User: How does a binder grip a surface where charged side chains, which favor water, lie among nonpolar ones? That is the problem at this site on a TetR family transcriptional regulator from the Terrabacteria group.

Target: MPRDKTESRERIVAAAKEEFLNCGFENASMRRIAAGAGMTVSGLYKHFPSKEDMFAHLVQPILDSFYELYRRKEQEEHDAIAEIGAAAAFLNEDAVFAMEFVYDHFDEFKLLVCCSKGTRYEDYAHKLTEMEEESSLKHIEALRMRGDCVPDFDRREFHLLVSSNVEAVLQPIRHDFDREAALHYAKTINTFFSKGWKWLCGME

Starting nanobody: QLQLVESGGGLVQAGGSMRLSCAASGSITSYIDGWHRQAPGKQRELVAAIGSGNTFYDDSVKGRFTISRDNTKNTVYLQMNSLKVEDTAVYYCARLRRYSGSKFYWGQGTQVTVSS

Backbone model:
């Protein structure tokens, strides 16, 4: 008897996730995924038009949730700047908060960070850097409009420092840290970078 | 519901020292604690703030005031040294909750008066 369509789809997703985690997107085998799901390769394509569509199905929902959380966090910081100024920007625990979300969805973030070469997601770290840079510049402008003396800085150097901060947050994923080690590291990088950002913005 | 209760205010001569305390009730997982002040006829301004691993001070109090907190007592302190008449104000403890719905909590305020 044919399997229920929902159950078959769930088996495909589980098999695809394991294959992508083991081999990465480019080296993932549609034949191995089909075997793990108990169907033919032709049967796979009836559910998912391409290998990239399978990958996107695994990661896009978590990315959408992350972007929603990111937008809420960005607004909360903007509102906090109105109340306490620069202290809002330099005393946050954003890296710890982000790392908790990442470890609630570790497999999906492992796919994004380590397994996405050959997909439209392969530049995820760069896109996150651009988002964080844009957000940071908006918050710096808000501080200047309040009358805070935030010095001019080299925009190229600023971009590279934001990139370094983003990559530091991603390192526990690349090194397969357990949750406890990753959260401890998140506290370390949060303190390290916030002191650097405070110095760069003339708030020492 | 989180409540903040300040203590330690009063009258002090210029050049003197005073320590303010702010006891918090309830538990909160992520927050920035701060001391604000409002002098007569002026807007409330942030004096000092403390978060995870770092502090922030207004330029007018740098080197004279120190913020600290004791998480085991859920208490925030402001040590004020080398006090000036210009430091005369009502001092408010504040706590900003982040990441689980942003909310600002305020204490009732304590008067600090610095006489010449």
């Amino acid at each position: 008897m044919p399997r229920d369509k929902t159950e078959s789809r769930e088996r495909i997703v589980a098999a695809a996730k394991e294959e992508f985690l083991n081999c990465g997107f480019e080296n993932a085998s549609m034949r191995r995924i089909a075997a793990g799901a108990g169907m033919t390769v032709s049967g796979l394509y009836k559910h998912f038009p391409s290998k990239e569509d399978m990958f996107a199905h695994l990661v896009q929902p978590i990315l959408d949730s992350f972007y929603e959380l990111y937008r809420r966090k960005e607004q909360e910081e903007h509102d906090a700047i109105a109340e306490i100024g620069a202290a809002a920007a330099f005393l946050n625990e954003d890296a710890v908060f982000a790392m908790e979300f990442v470890y609630d969805h570790f497999d999906e973030f492992k796919l994004l960070v380590c397994c996405s070469k050959g997909t439209r997601y392969e530049d995820y770290a760069h896109k996150l850097t651009e988002m964080e840079e844009e957000s940071s510049l908006k918050h710096i402008e808000a501080l200047r409009m309040r009358g805070d003396c935030v010095p001019d800085f080299d925009r190229r150097e600023f971009h590279l420092l934001v990139s370094s901060n983003v990559e530091a947050v991603l390192q526990p994923i690349r090194h397969d840290f357990d949750r406890e080690a990753a959260l401890h590291y998140a506290k370390t990088i949060n303190t390290f970078f916030s002191k650097g950002w405070k110095w760069l913005c003339g708030m020492e | 519901q989180l409540q903040l209760v300040e203590s330690g205010g009063g009258l002090v001569q210029a050049g003197g020292s005073m320590r303010l305390s702010c006891a918090a009730s309830g538990s909160i997982t992520s927050y920035i604690d701060g001391w604000h002040r409002q002098a007569p006829g002026k807007q409330r301004e942030l004096v000092a703030a403390i978060g995870s691993g770092n502090t922030f001070y207004d330029d007018s109090v740098k080197g004279r005031f120190t913020i600290s907190r004791d998480n085991t007592k859920n208490t925030v302190y402001l040590q004020m040294n080398s006090l000036k008449v210009e430091d005369t104000a009502v001092y408010y403890c504040a706590r900003l909750r982040r990441y689980s719905g942003s909310k600002f909590y305020w204490g009732q305020g304590t008067q600090v008066t610095v006489s010449s």

Model: It has to balance burying surface against satisfying polar groups. Every effect on binding described here, like every structure, is computed rather than measured. Numbering is sequential along each chain, with no antibody scheme, and each trial is compared with the baseline, the best design so far.

User: What does Arg98Met do in the binder's CDR3 loop?

Model: Arg98 only grazes target Glu76, Glu77, Ala88, Asn92 and Asp94. The mutation is predicted to be beneficial and enters the baseline. Methionine packs against target Glu77 and Ala80, suggesting that a flexible nonpolar chain fits better than a poorly paired charge.

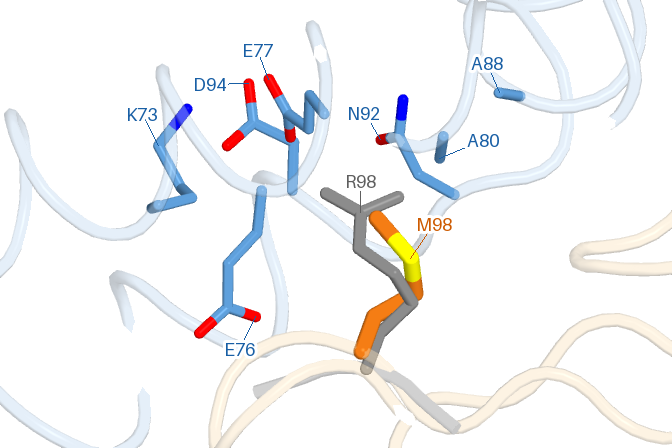
Arg98Met, with the old side chain gray, the new one orange and target residues, including Glu77 and Ala80, blue. Each close-up shows one of several predicted models, with close polar atoms joined by dashes; the description keeps to bonds found in a majority of the models.

User: And Ser30Tyr with Phe104Leu?

Model: Ser30 in CDR1 brushes target Glu93, while Phe104 in CDR3 rests on target Glu83 and Ile84. The pair is superior by the score and is kept. Tyr30 lies against target Glu93 and Phe97, and Leu104 retains Glu83. The added ring plausibly covers more surface, though this trial cannot apportion credit.

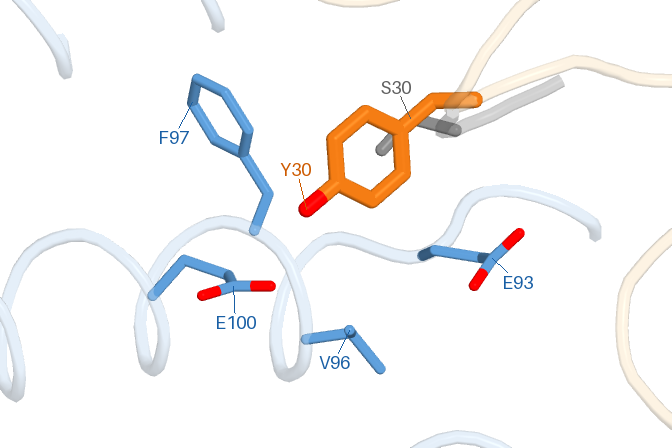
Ser30Tyr beside target Glu93 and Phe97.

User: What about Tyr99Lys?

Model: Tyr99 in CDR3 nestles among target Lys73, Glu93, Asp94 and Phe97, hydrogen-bonding to Glu93, Asp94 and, through its backbone, Glu76. Predicted affinity is far lower with lysine, so tyrosine stays. Lys99 merely skims target Glu76. Apparently a positive charge near acids cannot replace the ring's packing.

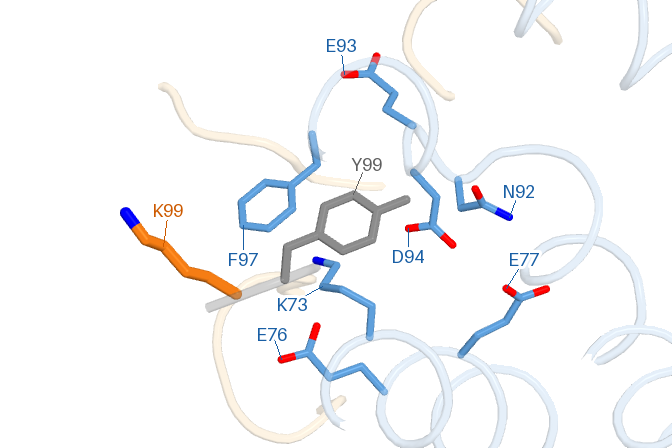
Tyr99Lys among target Lys73, Glu76, Asp94 and Phe97.

User: How do Gly53Val and Met98Leu fare?

Model: The backbone of Gly53 in CDR2 hydrogen-bonds to target Lys195, and Met98 sits against target Ala80. This variant is inferior by the score and is dropped. Val53 meets target Thr191 and Leu98 meets target Asn92 instead. Losing either original contact could account for the cost.

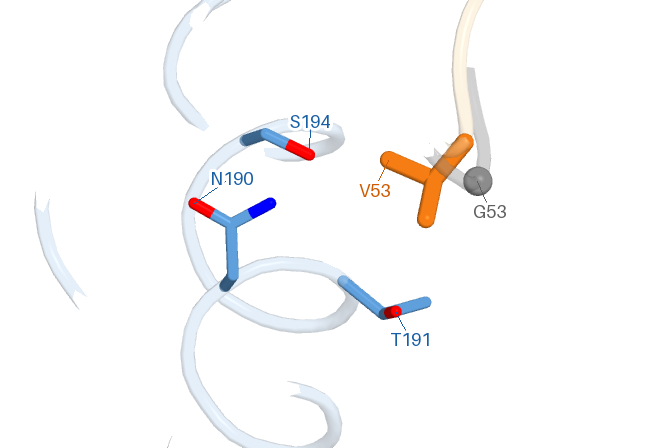
Gly53Val near target Asn190, Thr191 and Ser194.

User: What happens with Met98Ile and Tyr99Arg?

Model: Met98 touches target Ala80, and Tyr99 occupies the target pocket around Asp94 and Phe97. Together the mutations are predicted to be strongly deleterious, and neither is kept. Ile98 shifts to target Asn92. Arg99 forms salt bridges with target Glu77 and Asp94 while still touching Lys73 and Phe97. Those ion pairs may not repay the cost of stripping water from the charges.

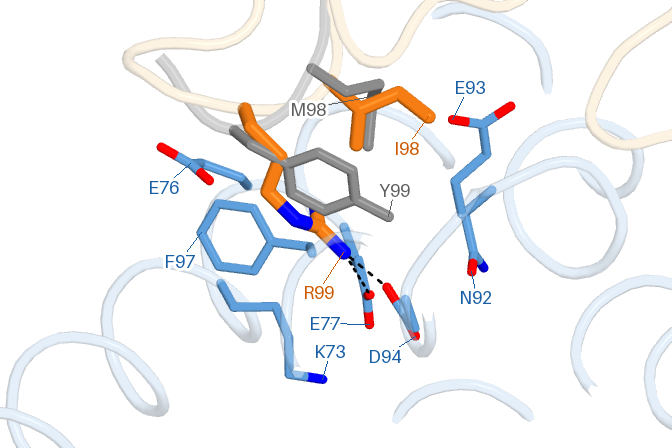
Tyr99Arg and Met98Ile with target Glu77, Asn92, Asp94 and Phe97.

User: And Ile28Phe with Ser102Val?

Model: Ile28 in CDR1 has no lasting target contact, while Ser102 in CDR3 touches target Glu76. Predicted affinity is higher, and both join the baseline. Phe28 also stays clear of the target, but Val102 spans target Glu76, Asp79 and Ala80. Elsewhere, binder Phe56 gains target Phe90 and Leu91. Valine's broader packing is a likely contributor, although an indirect effect of Phe28 remains possible.

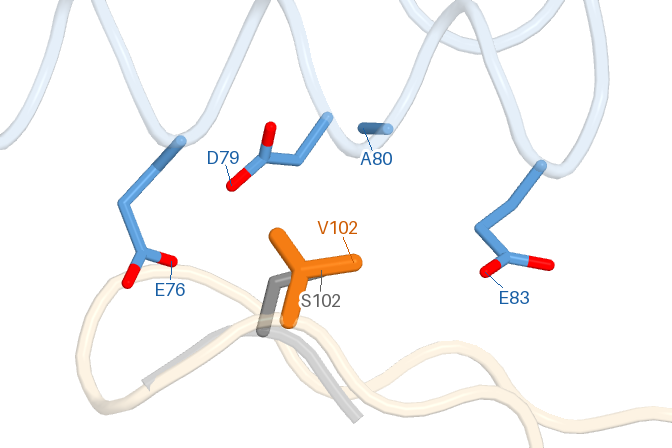
Ser102Val beside target Glu76, Asp79 and Ala80.

User: What do Tyr30Leu and Leu96Val do?

Model: Tyr30 covers target Glu93 and Phe97, and Leu96 in CDR3 contacts target Ala80, Glu83 and Ile84. The result is far inferior by the score, leaving the baseline unchanged. Leu30 keeps both partners, whereas Val96 reaches only Ile84. The shorter valine may leave a gap, and leucine may imitate a flat ring poorly.

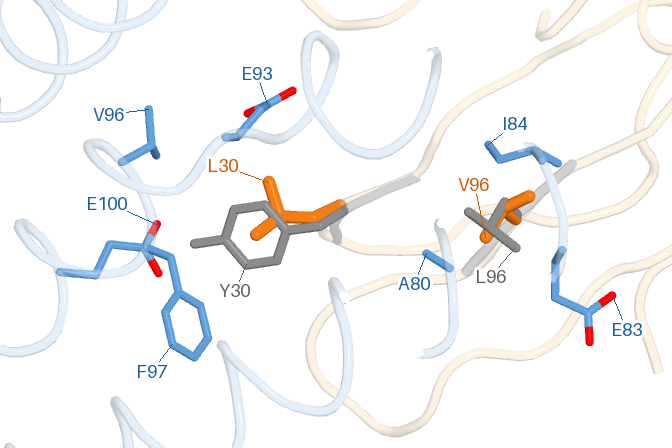
Tyr30Leu and Leu96Val with target Ala80, Ile84, Glu93 and Phe97.

User: How about Thr55Gln with Val102Tyr?

Model: Thr55 in CDR2 bonds through its backbone to target Lys198, and Val102 lies on target Glu76, Asp79 and Ala80. The combination is predicted to be deleterious and is set aside. Gln55 preserves its bond. Tyr102 hydrogen-bonds to target Glu76 and Glu77 but leaves Asp79, while binder Ile32, Phe56 and Leu96 each lose some packing. The bulky ring may unsettle the wider fit.

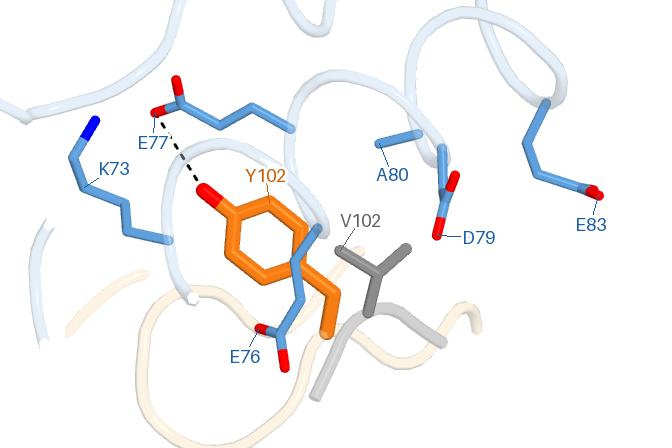
Val102Tyr near target Glu76, Glu77, Asp79 and Ala80.

User: And Ile32Arg with Gly101Phe?

Model: Ile32 in CDR1 presses on target Ile84 and Leu91, and the backbone of Gly101 in CDR3 bonds to target Glu76. Predicted affinity is much lower, so both are discarded. Arg32 pairs with target Glu77, bonds to the Ala88 backbone and keeps Leu91, but loses Ile84. Phe101 finds no stable partner. Either a charge in a nonpolar patch or the loss of glycine's flexibility could be responsible.

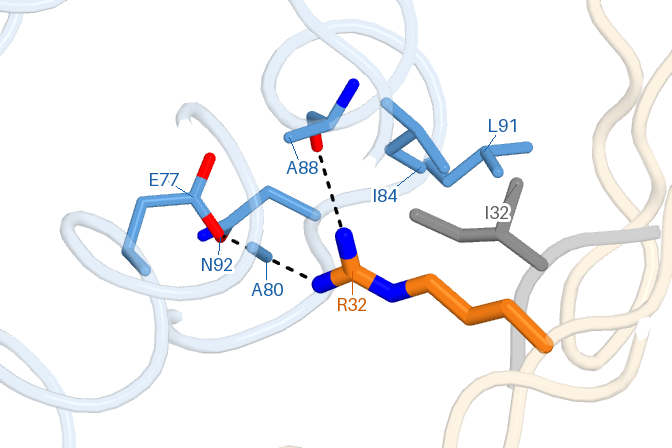
Ile32Arg among target Glu77, Ile84, Ala88 and Leu91.

User: What does Tyr99Phe do?

Model: Tyr99 both packs in its pocket and makes side-chain hydrogen bonds to target Glu93 and Asp94. Removing its hydroxyl is predicted to be roughly neutral, and the baseline keeps tyrosine. Phe99 loses those bonds but contacts target Lys73, Glu77, Asn92, Asp94 and Phe97, retaining the backbone bond to Glu76. The ring seems to matter more than the hydroxyl.

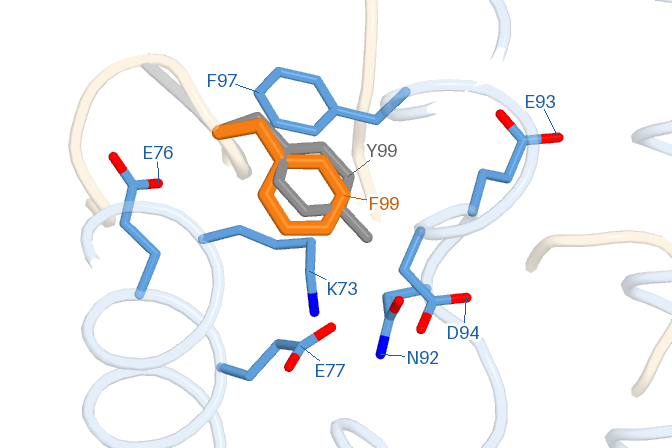
Tyr99Phe among target Lys73, Glu93, Asp94 and Phe97.

User: And Asn54Val with Ser100Asp?

Model: Asn54 in CDR2 touches target Leu91 and bonds to Lys195, while Ser100 in CDR3 hardly reaches target Glu76. Predicted affinity is about the same, and neither is adopted. Val54 keeps Leu91 and trades the bond for packing against target Thr191, perhaps an even exchange. Asp100 remains peripheral.

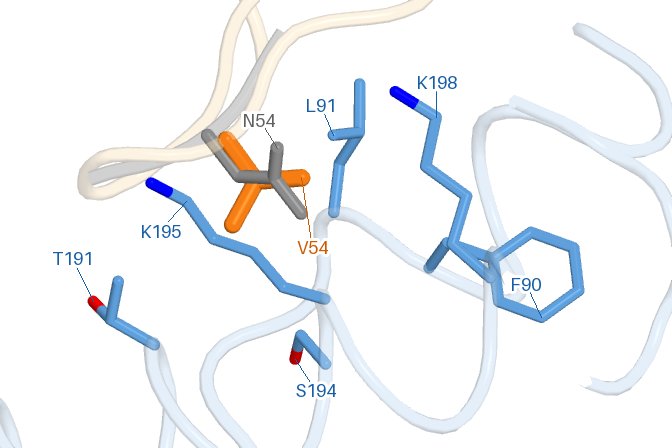
Asn54Val beside target Leu91, Thr191 and Lys195.

User: What comes of Leu96Tyr and Gly101Arg?

Model: Leu96 rests on target Ala80, Glu83 and Ile84, and Gly101 bonds to target Glu76. By the score this design is inferior, so the baseline stands. Tyr96 keeps Ala80 and Ile84 but loses Glu83, and Arg101 makes no persistent contact. Larger residues may distort the way this loop lies along the target helix.

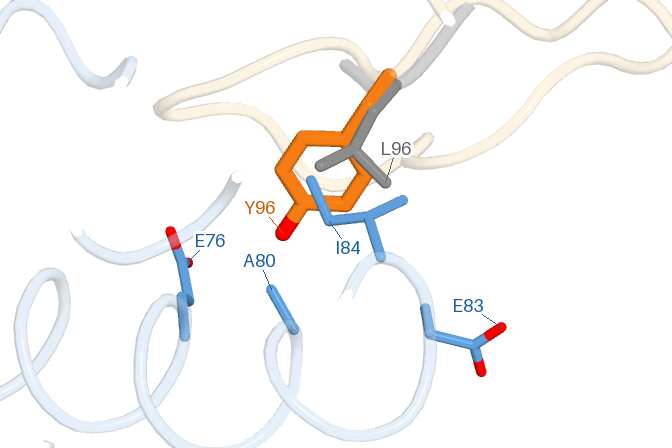
Leu96Tyr near target Ala80, Glu83 and Ile84.

User: How do Ile32Thr and Tyr99His compare?

Model: Ile32 contacts target Ile84 and Leu91, and Tyr99 fills the pocket by target Phe97. The pair is predicted to be highly deleterious and is rejected. Thr32 holds only Leu91, and His99 scarcely meets target Lys73 and Glu76. Both replacements are smaller, and they probably supply too little nonpolar surface.

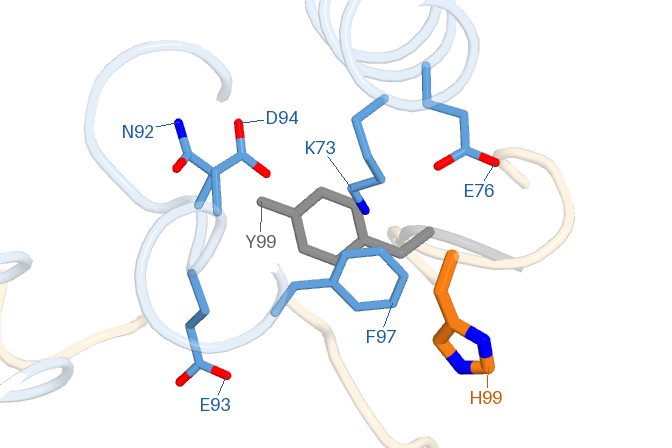
Tyr99His with target Lys73, Glu76, Asp94 and Phe97.

User: What about Tyr30Ser with Met98Arg?

Model: Tyr30 lies against target Glu93 and Phe97, and Met98 against target Ala80. Restoring both starting residues gives lower predicted affinity, so the baseline holds. Ser30 hydrogen-bonds to Glu93 but loses Phe97. Arg98 keeps Ala80, forms a salt bridge with target Glu76 and bonds to the Ala88 backbone. These polar contacts appear to be worth less than what tyrosine and methionine provide.

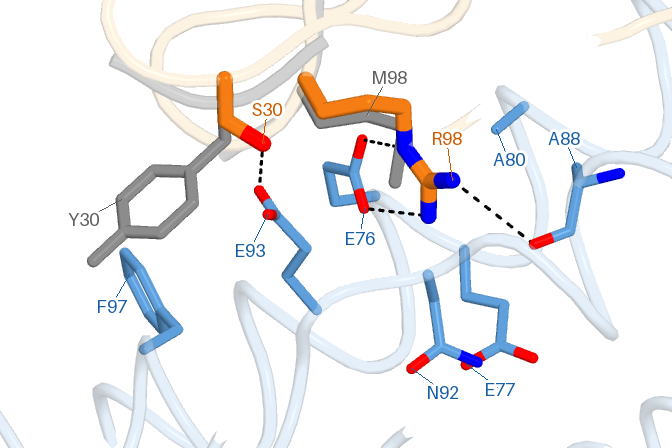
Met98Arg and Tyr30Ser with target Glu76, Ala88, Glu93 and Phe97.

User: And Ser100Arg?

Model: Ser100 has only glancing contact with target Glu76. The mutation is predicted to be deleterious and is not retained. The Arg100 backbone bonds to Glu76, but binder Tyr99 loses its own bond there, along with its packing on target Lys73 and its bond to the Glu93 backbone. Arginine seems to disturb its more important neighbor.

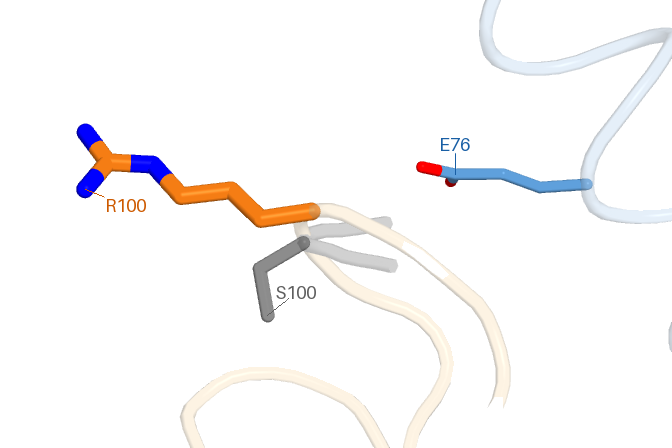
Ser100Arg beside target Glu76.

User: What happens with Ile32Leu and Tyr99Ile?

Model: Ile32 spans target Ile84 and Leu91, while Tyr99 packs with target Lys73, Glu93, Asp94 and Phe97. The variant is greatly inferior by the score and goes no further. Leu32 retains only Leu91, and Ile99 only Phe97. Being nonpolar is apparently insufficient without a matching shape.

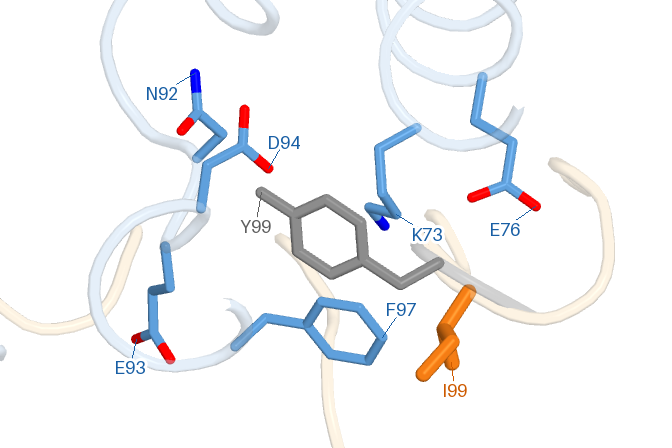
Tyr99Ile among target Lys73, Glu93, Asp94 and Phe97.

User: And Tyr99Met?

Model: Tyr99 again starts with those partners and its hydrogen bonds. Predicted affinity is lower, so tyrosine remains. Met99 keeps target Lys73, Phe97 and the backbone bond to Glu76, but loses Glu93 and Asp94. A flexible chain probably reproduces only part of the ring's fit.

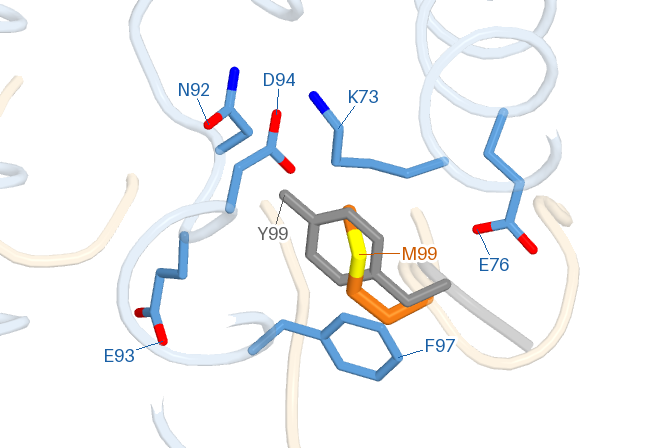
Tyr99Met with target Lys73, Glu76, Asp94 and Phe97.

User: What do Tyr30Ser and Val102Ser do together?

Model: Tyr30 covers target Glu93 and Phe97, and Val102 covers target Glu76, Asp79 and Ala80. The two serines are predicted to be deleterious and are not kept. Ser30 just brushes Glu93, while Ser102 contacts only Glu76, adding a backbone bond. Reduced packing is the likely cause, though the two effects are not separated.

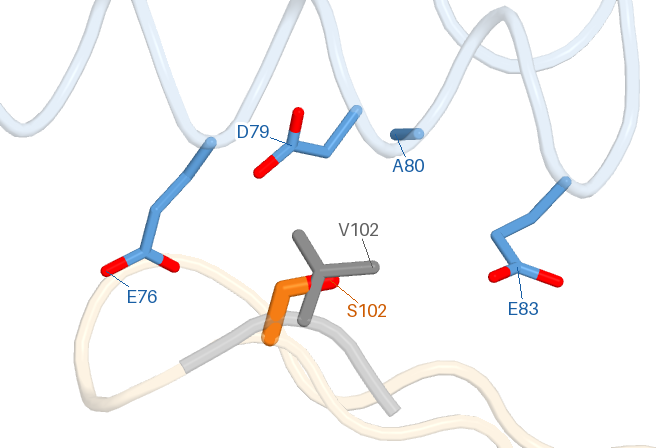
Val102Ser near target Glu76, Asp79 and Ala80.

User: Which design is best overall?

Model: The one carrying Ile28Phe, Ser30Tyr, Arg98Met, Ser102Val and Phe104Leu. It is far superior to the start by the score, and its interface is predicted with confidence.

Final sequence: QLQLVESGGGLVQAGGSMRLSCAASGSFTYYIDGWHRQAPGKQRELVAAIGSGNTFYDDSVKGRFTISRDNTKNTVYLQMNSLKVEDTAVYYCARLRMYSGVKLYWGQGTQVTVSS

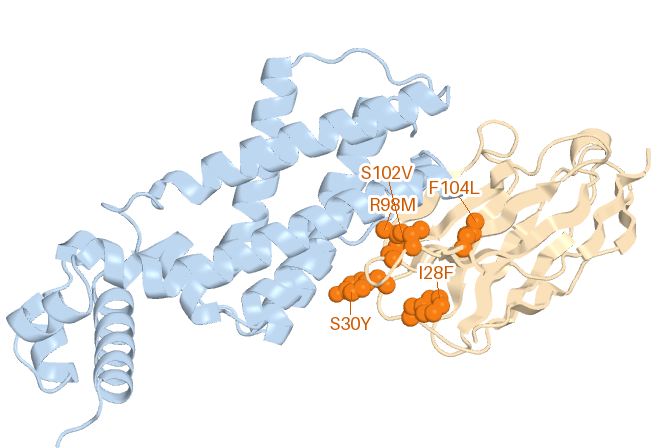
The final complex, with the target pale blue, the binder pale orange and side chains that differ from the start as orange spheres.

User: What does this target want from a binder?

Model: The predictions favor close packing by uncharged side chains, despite the site's many acids. The clearest preference is for tyrosine or phenylalanine at binder position 99, against target Lys73, Asp94 and Phe97. Methionine is favored over arginine at binder position 98, beside target Ala80.

Paired mutations suggest, less directly, keeping binder Tyr30 on target Glu93 and Phe97, binder Ile32 on target Ile84 and Leu91, and binder Leu96 and Val102 along the target helix around Ala80, with glycine at binder position 101. Binder Leu104 extends that packing, and binder Phe56, never mutated, covers a nonpolar target patch including Phe90 and Leu91.

The predictions disfavor replacing the six-membered ring at position 99, shrinking the packing residues, crowding positions 96, 101 and 102, or adding arginine or lysine merely to complement the target's charge. Even variants that gain salt bridges have lower predicted affinity.